A helical minibinder against dichloromethane dehalogenase

A tryptophan, lying on one helix with two tyrosines and a phenylalanine, marks the site considered here on bacterial dichloromethane dehalogenase.

Target sequence: MRILYHIPLSPACRKIRLILAEKRLPFELMTEKVWEKREEFLKFNPVGTVPVLVEENGLAIPESYAISEYLEEAYPDTSLLGRTLGERVEVRRLVSWMEGVFSQEVTDKLLGEKYMKRFLRKGNPDGTAIRQGYTALYFYLEYLGWLAEMRIWLAGSFFSQADLTAAAYLSSLDFIGDIDWSRIPAVKEWYARVKCRPCFRSLLQDRISGITPPIHYADLDF

Starting binder, 63 residues: MSEHERRLRYILRKILRKYDRDRRAGRDEREVDAEYRDQLRLAARTRQISYAEAERRVREVMQ

Computed backbone of the complex, before any changes:
Amino acid sequence: MRILYHIPLSPACRKIRLILAEKRLPFELMTEKVWEKREEFLKFNPVGTVPVLVEENGLAIPESYAISEYLEEAYPDTSLLGRTLGERVEVRRLVSWMEGVFSQEVTDKLLGEKYMKRFLRKGNPDGTAIRQGYTALYFYLEYLGWLAEMRIWLAGSFFSQADLTAAAYLSSLDFIGDIDWSRIPAVKEWYARVKCRPCFRSLLQDRISGITPPIHYADLDF
Amino acid sequence: MSEHERRLRYILRKILRKYDRDRRAGRDEREVDAEYRDQLRLAARTRQISYAEAERRVREVMQ
């Protein structure tokens, strides 16, 4: 059985969980406390980050980008990239934008400050960073809302890794109570469509000690 | 004009209208200017263009 080493609220890990489930690829989850720097885990990934996918044959694939590209090459029958060259460019552009720009401007400043900092023992949350994170969150939710209103899915008329990646990132913020969905109805409607997919059920069932998600987090009719 | 270019122009106009409104409302100038620059920076990053290019585009939208 393939194993995904992960942290439950890591959006990069959630992206891979959604991709595996959407492709109907069986896997087991192993929670990895990366701050412990376990020697056995570092053999799979010397950088010491998650996600890491380990296939049954022992192939260890670190980095969410490498994992998602590997899964497209290894399991092309259930492709999540789109059909044409232009469609694949736009899917990859949005995935890269989420993992770069959105992650830096929003996720690192909200999830990073409010949740991860205490496990990495890097001091107290920075109130200025958090305010900047909320400003960027709603600015970029308007952008995602515009994409969702103009298109059926974020990258076009087809469901893709762009939708799964964006939904993974938003799901982590929703878990910690950072998203007021009433402010962004176009994103809410799009997110509800992703949230209703069978691949998403595992994320909605996550339980994390010390954090109670908002009641709407697991509610499909939210 | 491409759909992405139309969206960027729309965003820039919205930022300018908010900036003008906030200044007329008598808010603290340094705070309003900082918010304007931050919104422009965020807008530039939707298409991964430079801040300087976004400023250039703002001048075009004003015309």
């Amino acid at each position: 059985m393939r194993i995904l080493y992960h942290i439950p609220l890591s959006p990069a890990c959630r992206k891979i969980r959604l991709i595996l489930a959407e492709k109907r690829l069986p896997f087991e989850l192993m929670t990895e406390k990366v701050w412990e720097k376990r020697e056995e885990f570092l053999k799979f990934n010397p950088v010491g980050t998650v996600p890491v996918l380990v296939e049954e044959n022992g192939l260890a694939i670190p980095e969410s980008y490498a994992i998602s590209e590997y899964l497209e090459e290894a399991y092309p029958d259930t492709s999540l990239l789109g059909r044409t060259l232009g469609e694949r460019v736009e899917v990859r552009r949005l995935v890269s934008w989420m993992e770069g720009v959105f992650s830096q401007e929003v996720t690192d400043k909200l999830l990073g400050e409010k949740y991860m900092k205490r496990f990495l023992r890097k001091g107290n949350p920075d109130g200025t960073a958090i305010r900047q994170g909320y400003t960027a969150l709603y600015f970029y939710l308007e952008y995602l809302g515009w994409l969702a209103e103009m298109r059926i899915w974020l990258a076009g008329s087809f469901f893709s890794q762009a939708d799964l990646t964006a939904a993974a990132y938003l799901s982590s913020l929703d878990f910690i109570g950072d998203i007021d969905w009433s402010r962004i109805p176009a994103v809410k409607e799009w997110y509800a469509r992703v949230k209703c997919r069978p691949c998403f059920r595992s994320l909605l069932q996550d339980r994390i000690s010390g954090i109670t998600p908002p009641i709407h987090y697991a509610d499909l009719d939210f | 004009m491409s759909e992405h270019e139309r969206r960027l122009r729309y965003i820039l106009r919205k930022i300018l209208r908010k900036y003008d409104r906030d200044r007329r409302a008598g808010r603290d100038e340094r705070e309003v200017d900082a918010e304007y620059r931050d919104q422009l920076r965020l807008a530039a990053r939707t298409r991964q263009i430079s801040y300087a290019e976004a400023e250039r585009r703002v001048r075009e939208v004003m015309q």

That residue is the target's Trp146, and its neighbours are Phe139, Tyr140, Glu142 and Tyr143. Another target helix presents Arg93, Trp97, Val101, Gln104 and Glu105. The binder meets this surface with the first two of its three helices. All structures and binding outcomes here are computed predictions, untested by experiment. Each variant is made from the best design so far, the incumbent, and compared with it.

Variant 1. The likely effect of Q39M/R45I is that binding gets weaker. Binder Arg45 forms a salt bridge with target Glu105, hydrogen-bonds to Gln104 and lies against Val101. Isoleucine loses these contacts and meets target Arg93 in a different pose. Binder Met39 reaches target Phe139, Glu142 and Trp146, where glutamine only grazes Phe139, but this apparently does not compensate. The starting design remains the incumbent.

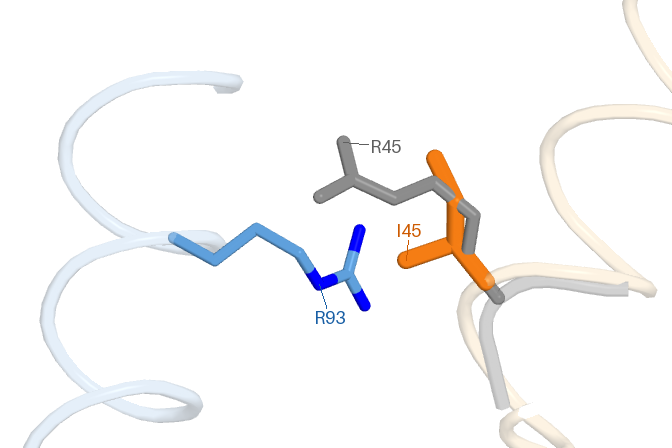
R45I beside target Arg93, with the old binder laid onto the new pose, the old side chain in gray, the new in orange and target residues in blue. Throughout, dashed lines are the polar contacts of just the one model drawn; a bond that most other predictions lack is treated as absent in the text.

Variant 2. Adding E3D/R7V to the binder should make binding tighter. In helix 1, Arg7 touches only target Trp146, whereas valine lies against Tyr143, Trp146 and Met150. Binder Asp3 gives up the glutamate's contact with Trp146, keeps Met150 and gains a salt bridge to target Arg151. Nonpolar packing and charge pairing may both help, though their shares cannot be separated. This variant becomes the incumbent.

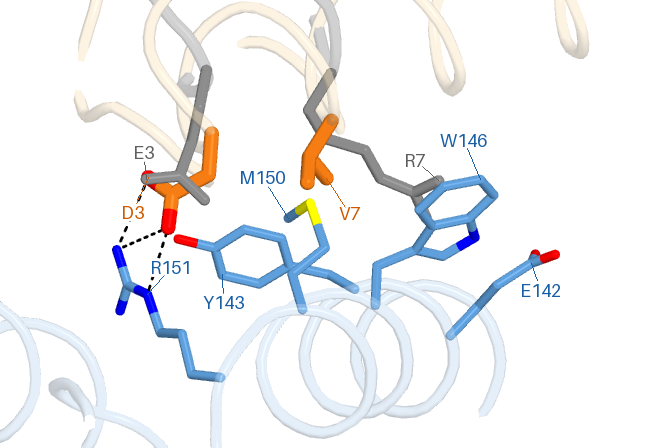
R7V and E3D with target Tyr143, Trp146, Met150 and Arg151.

Variant 3. Following Y10R/L42Q, predicted binding is greatly reduced, and no reliable complex emerges. In the incumbent, Tyr10 rests on target Trp146, while Leu42 of helix 2 sits among target Glu105, Ala136, Phe139 and Tyr140. A polar amide probably suits that largely nonpolar setting poorly, although the loss of the tyrosine may also matter. Neither substitution is kept.

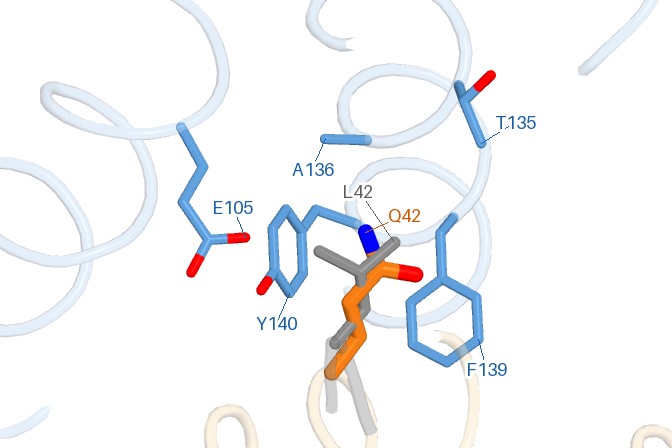
L42Q among target Glu105, Ala136, Phe139 and Tyr140.

Variant 4. Carrying V7F/Q48M, the modelled complex appears about as stable as the incumbent. Binder Phe7 keeps target Tyr143 and Trp146 but not Met150, and Met48, in the loop after helix 2, keeps target Trp97 but not Val101. Binder Tyr10 gains a hydrogen bond to target Glu142, while Ile11 parts from Tyr143. Gains and losses seem to cancel, and the incumbent stays.

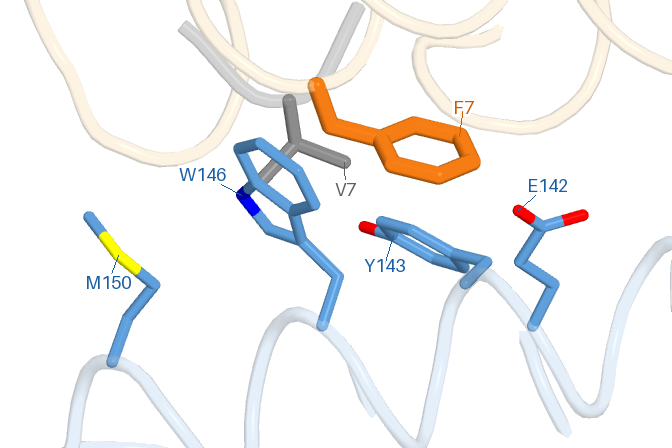
V7F with target Glu142, Tyr143, Trp146 and Met150.

Variant 5. The likely effect of L42Y/A43L is that binding gets much weaker. Binder Leu42 and Ala43 both touch target Phe139, and with both enlarged the binder cannot be placed with confidence. Crowding around that ring is a reasonable inference, but the pair does not reveal which substitution is responsible. Both are dropped.

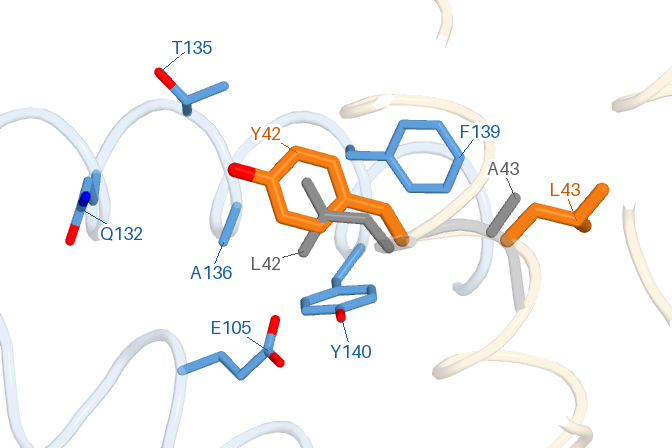
L42Y and A43L near target Ala136, Phe139 and Tyr140.

Variant 6. Adding R45L to the binder should make binding weaker. Leucine preserves the backbone hydrogen bond with target Trp97 and the packing against Val101 and Glu105, so it stands in for the arginine's hydrocarbon stem. It cannot supply the hydrogen bond to Gln104 or the salt bridge to Glu105, which suggests that the charged tip matters. Arg45 stays.

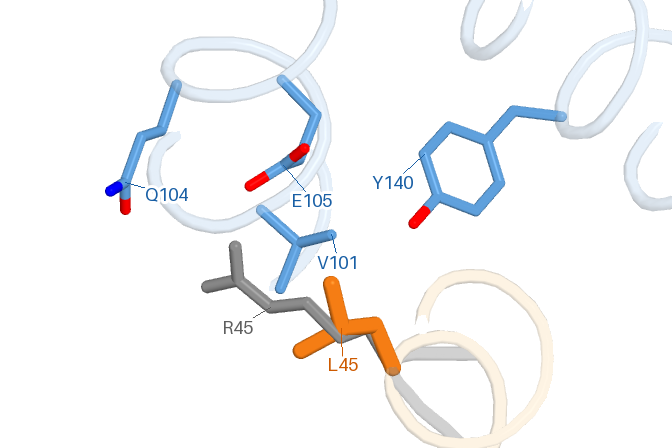
R45L with target Val101, Gln104, Glu105 and Tyr140.

Variant 7. Following T46I, predicted binding is enhanced. Binder Thr46, late in helix 2, lies against target Tyr140 and Tyr143. Isoleucine holds both rings and the backbone hydrogen bond with target Arg93, though not the one with Tyr143. Elsewhere, binder Tyr10 gains a hydrogen bond to target Glu142, and Val7 leaves target Met150. A somewhat larger, wholly nonpolar side chain probably matches the aromatic surface better. This variant becomes the incumbent.

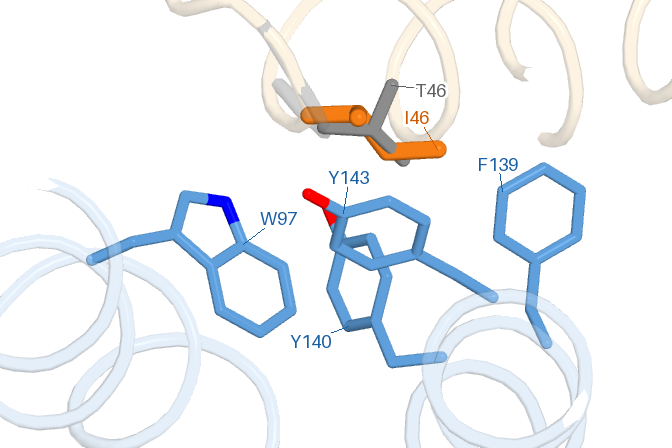
T46I among target Trp97, Phe139, Tyr140 and Tyr143.

Variant 8. Carrying R45V, the complex is predicted to be far less stable than the incumbent, with no dependable pose. Valine lacks the arginine's means of bonding to target Gln104 and Glu105. Being short and branched near the backbone, it may also miss the packing that leucine retains, and it is less comfortable in a helix. The incumbent is unchanged.

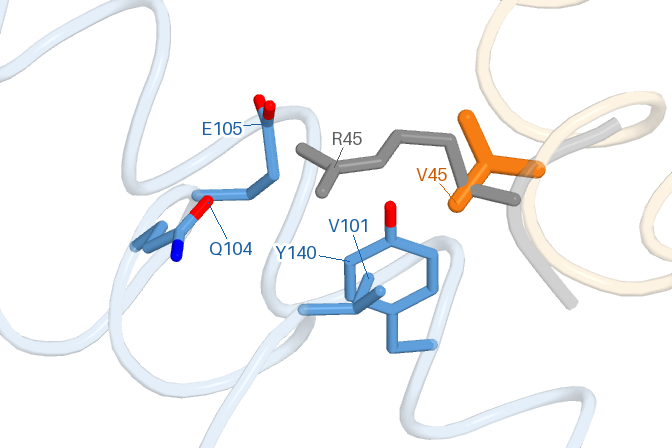
R45V with target Val101, Gln104, Glu105 and Tyr140.

Variant 9. The likely effect of A43L alone is that binding gets much weaker. The methyl group of binder Ala43 lies against target Phe139, and with leucine there, no convincing arrangement is found. Helix 2 probably approaches the ring too closely to admit more bulk. This substitution, again discarded, could by itself account for variant 5.

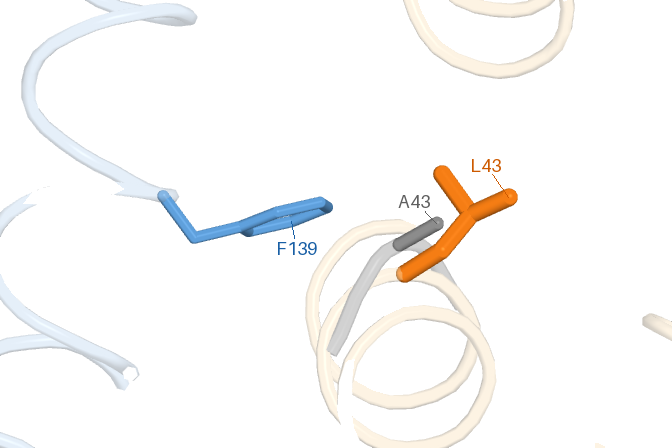
A43L beside target Phe139.

Variant 10. Adding D3A/L42F to the binder should make binding far weaker, and the pose becomes uncertain. Alanine removes the carboxylate that pairs with target Arg151. Phenylalanine keeps binder position 42 nonpolar, but its rigid ring may not fit where leucine does, among target Ala136, Phe139 and Tyr140. Either change could contribute, and neither is retained.

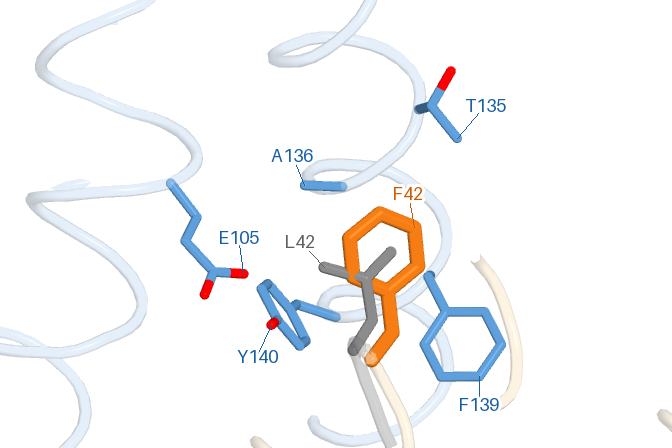
L42F among target Glu105, Ala136, Phe139 and Tyr140.

Variant 11. Following R45L/R47A, predicted binding is reduced. Binder Leu45 again keeps the packing and forfeits the polar bonds to target Gln104 and Glu105. Binder Arg47 lies against target Arg93, so alanine removes a possible repulsion, but also a contact. Any electrostatic relief is evidently too small to offset the losses, and both arginines remain.

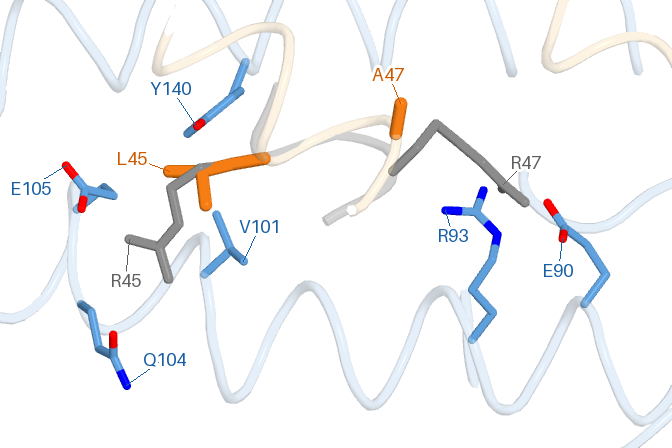
R45L and R47A with target Glu90, Arg93, Val101, Gln104 and Glu105.

Variant 12. Carrying R47K, the modelled complex appears less stable than the incumbent. Lysine conserves the charge yet finds no lasting partner, and binder Gln48 loses its contact with target Val101. Flat guanidinium groups can stack despite their like charges, which may be why arginine serves better beside target Arg93. Arg47 is kept.

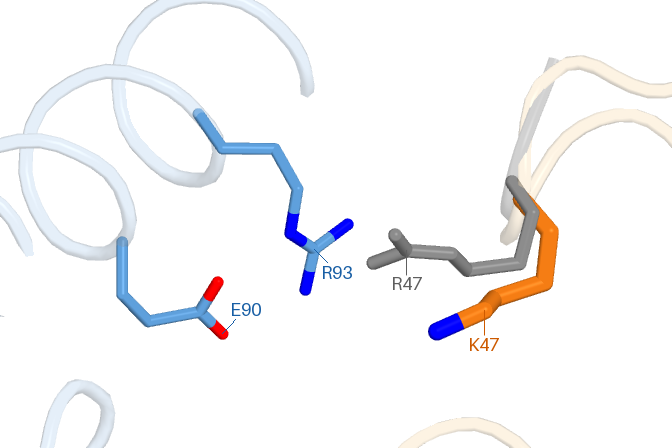
R47K near target Glu90 and Arg93.

Variant 13. The likely effect of V7I/I46W is that binding gets much weaker. Binder Ile7 touches the same rings as valine. Trp46, however, lies on target Phe139 and Tyr143, giving up Tyr140 and the backbone hydrogen bond with Arg93. Binder Asp3 loses its salt bridge, and Tyr10 switches from target Glu142 to Glu149. Such scattered changes suggest that the bulky indole displaces the binder, though it is not tested alone. The incumbent stands.

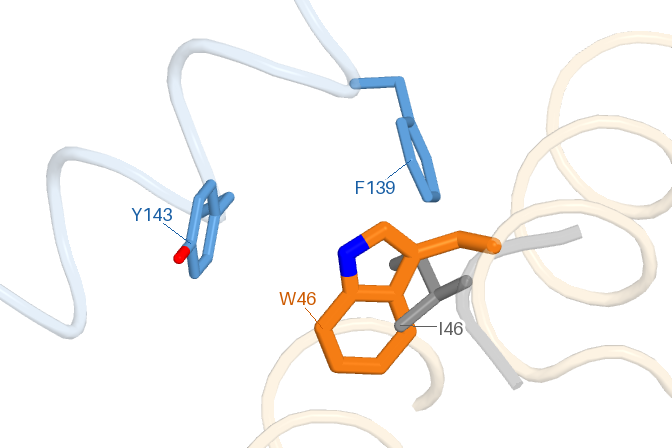
I46W with target Phe139 and Tyr143, the old binder laid onto the new pose.

Variant 14. Adding V7F/E29P to the binder should make little difference to binding. Phe7 retains target Tyr143 and Trp146 and also reaches Glu142, while binder Gln39 slips off target Phe139. Position 29, in helix 2, has no persistent contact as either glutamate or proline. As in variant 4, a ring at position 7 seems to be accommodated without clear benefit. Neither substitution is carried forward.

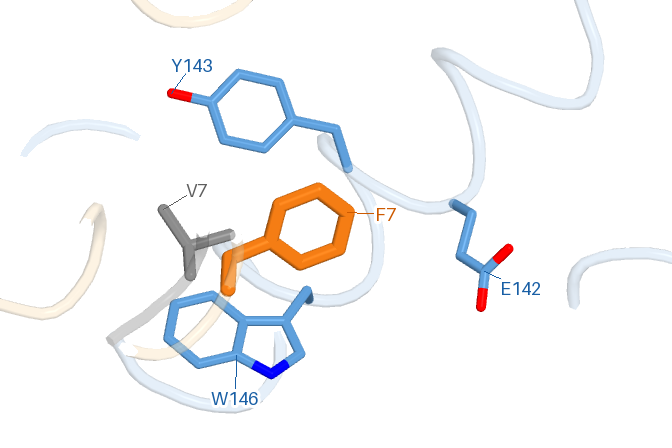
V7F with target Glu142, Tyr143 and Trp146.

Variant 15. Following V7W/A54V, predicted binding is enhanced. Binder Trp7 meets target Tyr143 and Trp146, as valine does, but offers a broader face. Binder Asp3, His4 and Ile46 gain contacts with target Trp146, Arg93 and Trp97 respectively, while Leu42 loses its contact with Glu105 and its backbone hydrogen bond to Tyr140. Position 54, in helix 3, stays clear of the target, so the indole is the likelier cause, though an effect of Val54 on the fold cannot be excluded. Both pass into the new incumbent.

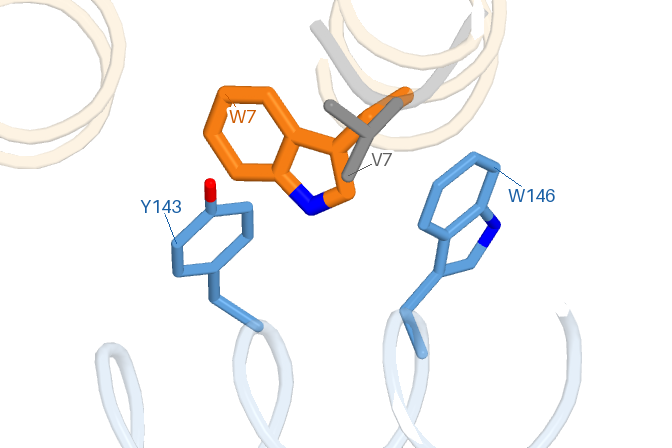
V7W beside target Tyr143 and Trp146.

Variant 16. Carrying K14Q, the modelled complex appears about as stable as the incumbent. Binder Lys14, in helix 1, lies against target Glu142 and forms a salt bridge with it, whereas glutamine makes no regular contact. The bridge seems to be worth little, perhaps because water competes well for both charges. The incumbent keeps its lysine.

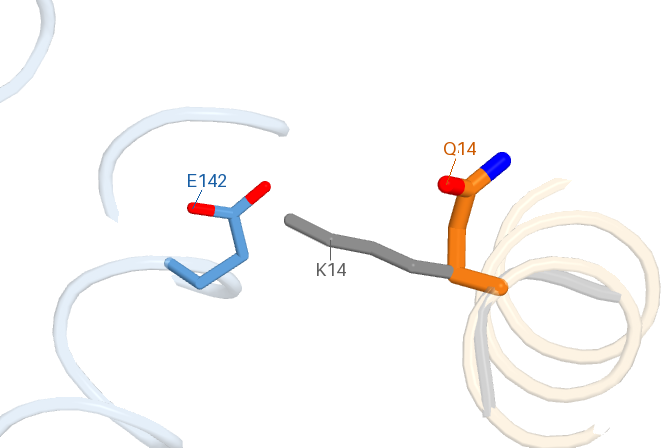
K14Q near target Glu142.

Variant 17. The likely effect of R6L/L42S is that binding gets much weaker. Binder Arg6 rests on target Trp146, which leucine only brushes. Ser42 still touches target Phe139 and Tyr140 but no longer Ala136. Along helix 2, Arg41 loses its salt bridge to target Glu105, Ala43 its contact with Phe139, and Arg45 its hydrogen bond to Gln104. A small polar residue plausibly seats this helix badly, although R6L may share the cost. Both are set aside.

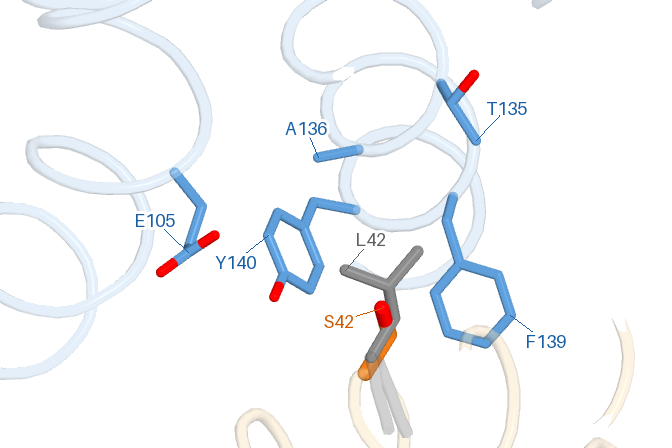
L42S among target Glu105, Ala136, Phe139 and Tyr140.

Variant 18. Adding W7M/A43F to the binder should make binding far weaker. Met7 leaves target Tyr143 and lies along Trp146, Leu147, Met150 and Arg151, while binder Asp3 and Arg6 both come away from Trp146. Phe43 still touches target Phe139. Excess bulk at position 43 would agree with variant 9, but removal of the indole may also count. The incumbent is retained.

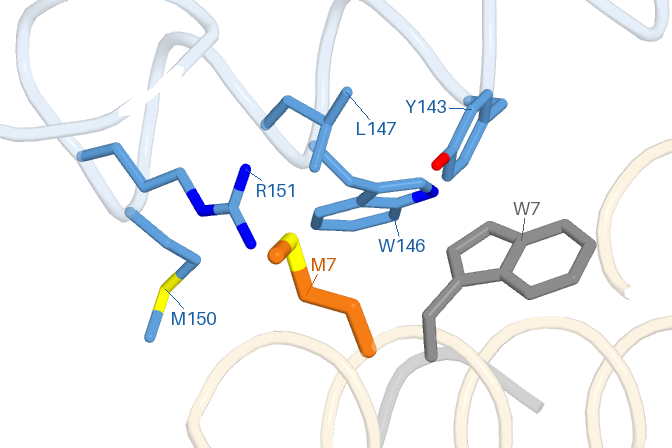
W7M with target Tyr143, Trp146, Leu147, Met150 and Arg151.

The best design overall is variant 15, which differs from the start by E3D/R7W/T46I/A54V. It is predicted to bind far better than the starting design, and its interface is modelled with confidence.

Final sequence: MSDHERWLRYILRKILRKYDRDRRAGRDEREVDAEYRDQLRLAARIRQISYAEVERRVREVMQ

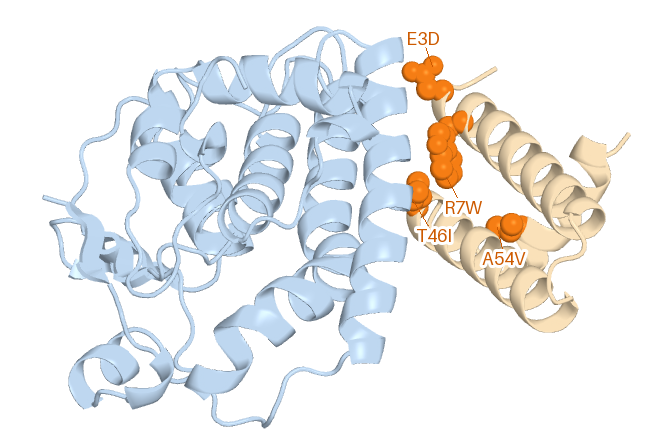
The whole final complex, with the target in pale blue, the binder in pale orange and the side chains that differ from the start as orange spheres.

The predictions favor a binder that covers the target's aromatic residues with nonpolar side chains of closely matched size. On helix 2, this means leucine at position 42, against target Ala136, Phe139 and Tyr140; alanine at 43, against Phe139; and isoleucine at 46, among Trp97, Phe139, Tyr140 and Tyr143. Beside them, position 45 is best served by arginine, whose stem covers target Val101 while its tip bonds to Gln104 and Glu105. Arginine is also preferred to lysine at 47, although it is not among the final design's steady contacts.

Helix 1 appears more accommodating. Position 7 accepts valine or an aromatic ring against target Tyr143 and Trp146, and the best design has tryptophan there, with Asp3 paired to target Arg151. The salt bridge from binder Lys14 seems dispensable.

The predictions argue most directly against enlarging Ala43 or exchanging Arg45 for an aliphatic residue. They also disfavor polar or aromatic replacements for Leu42 and tryptophan at 46, though that evidence comes only from paired substitutions.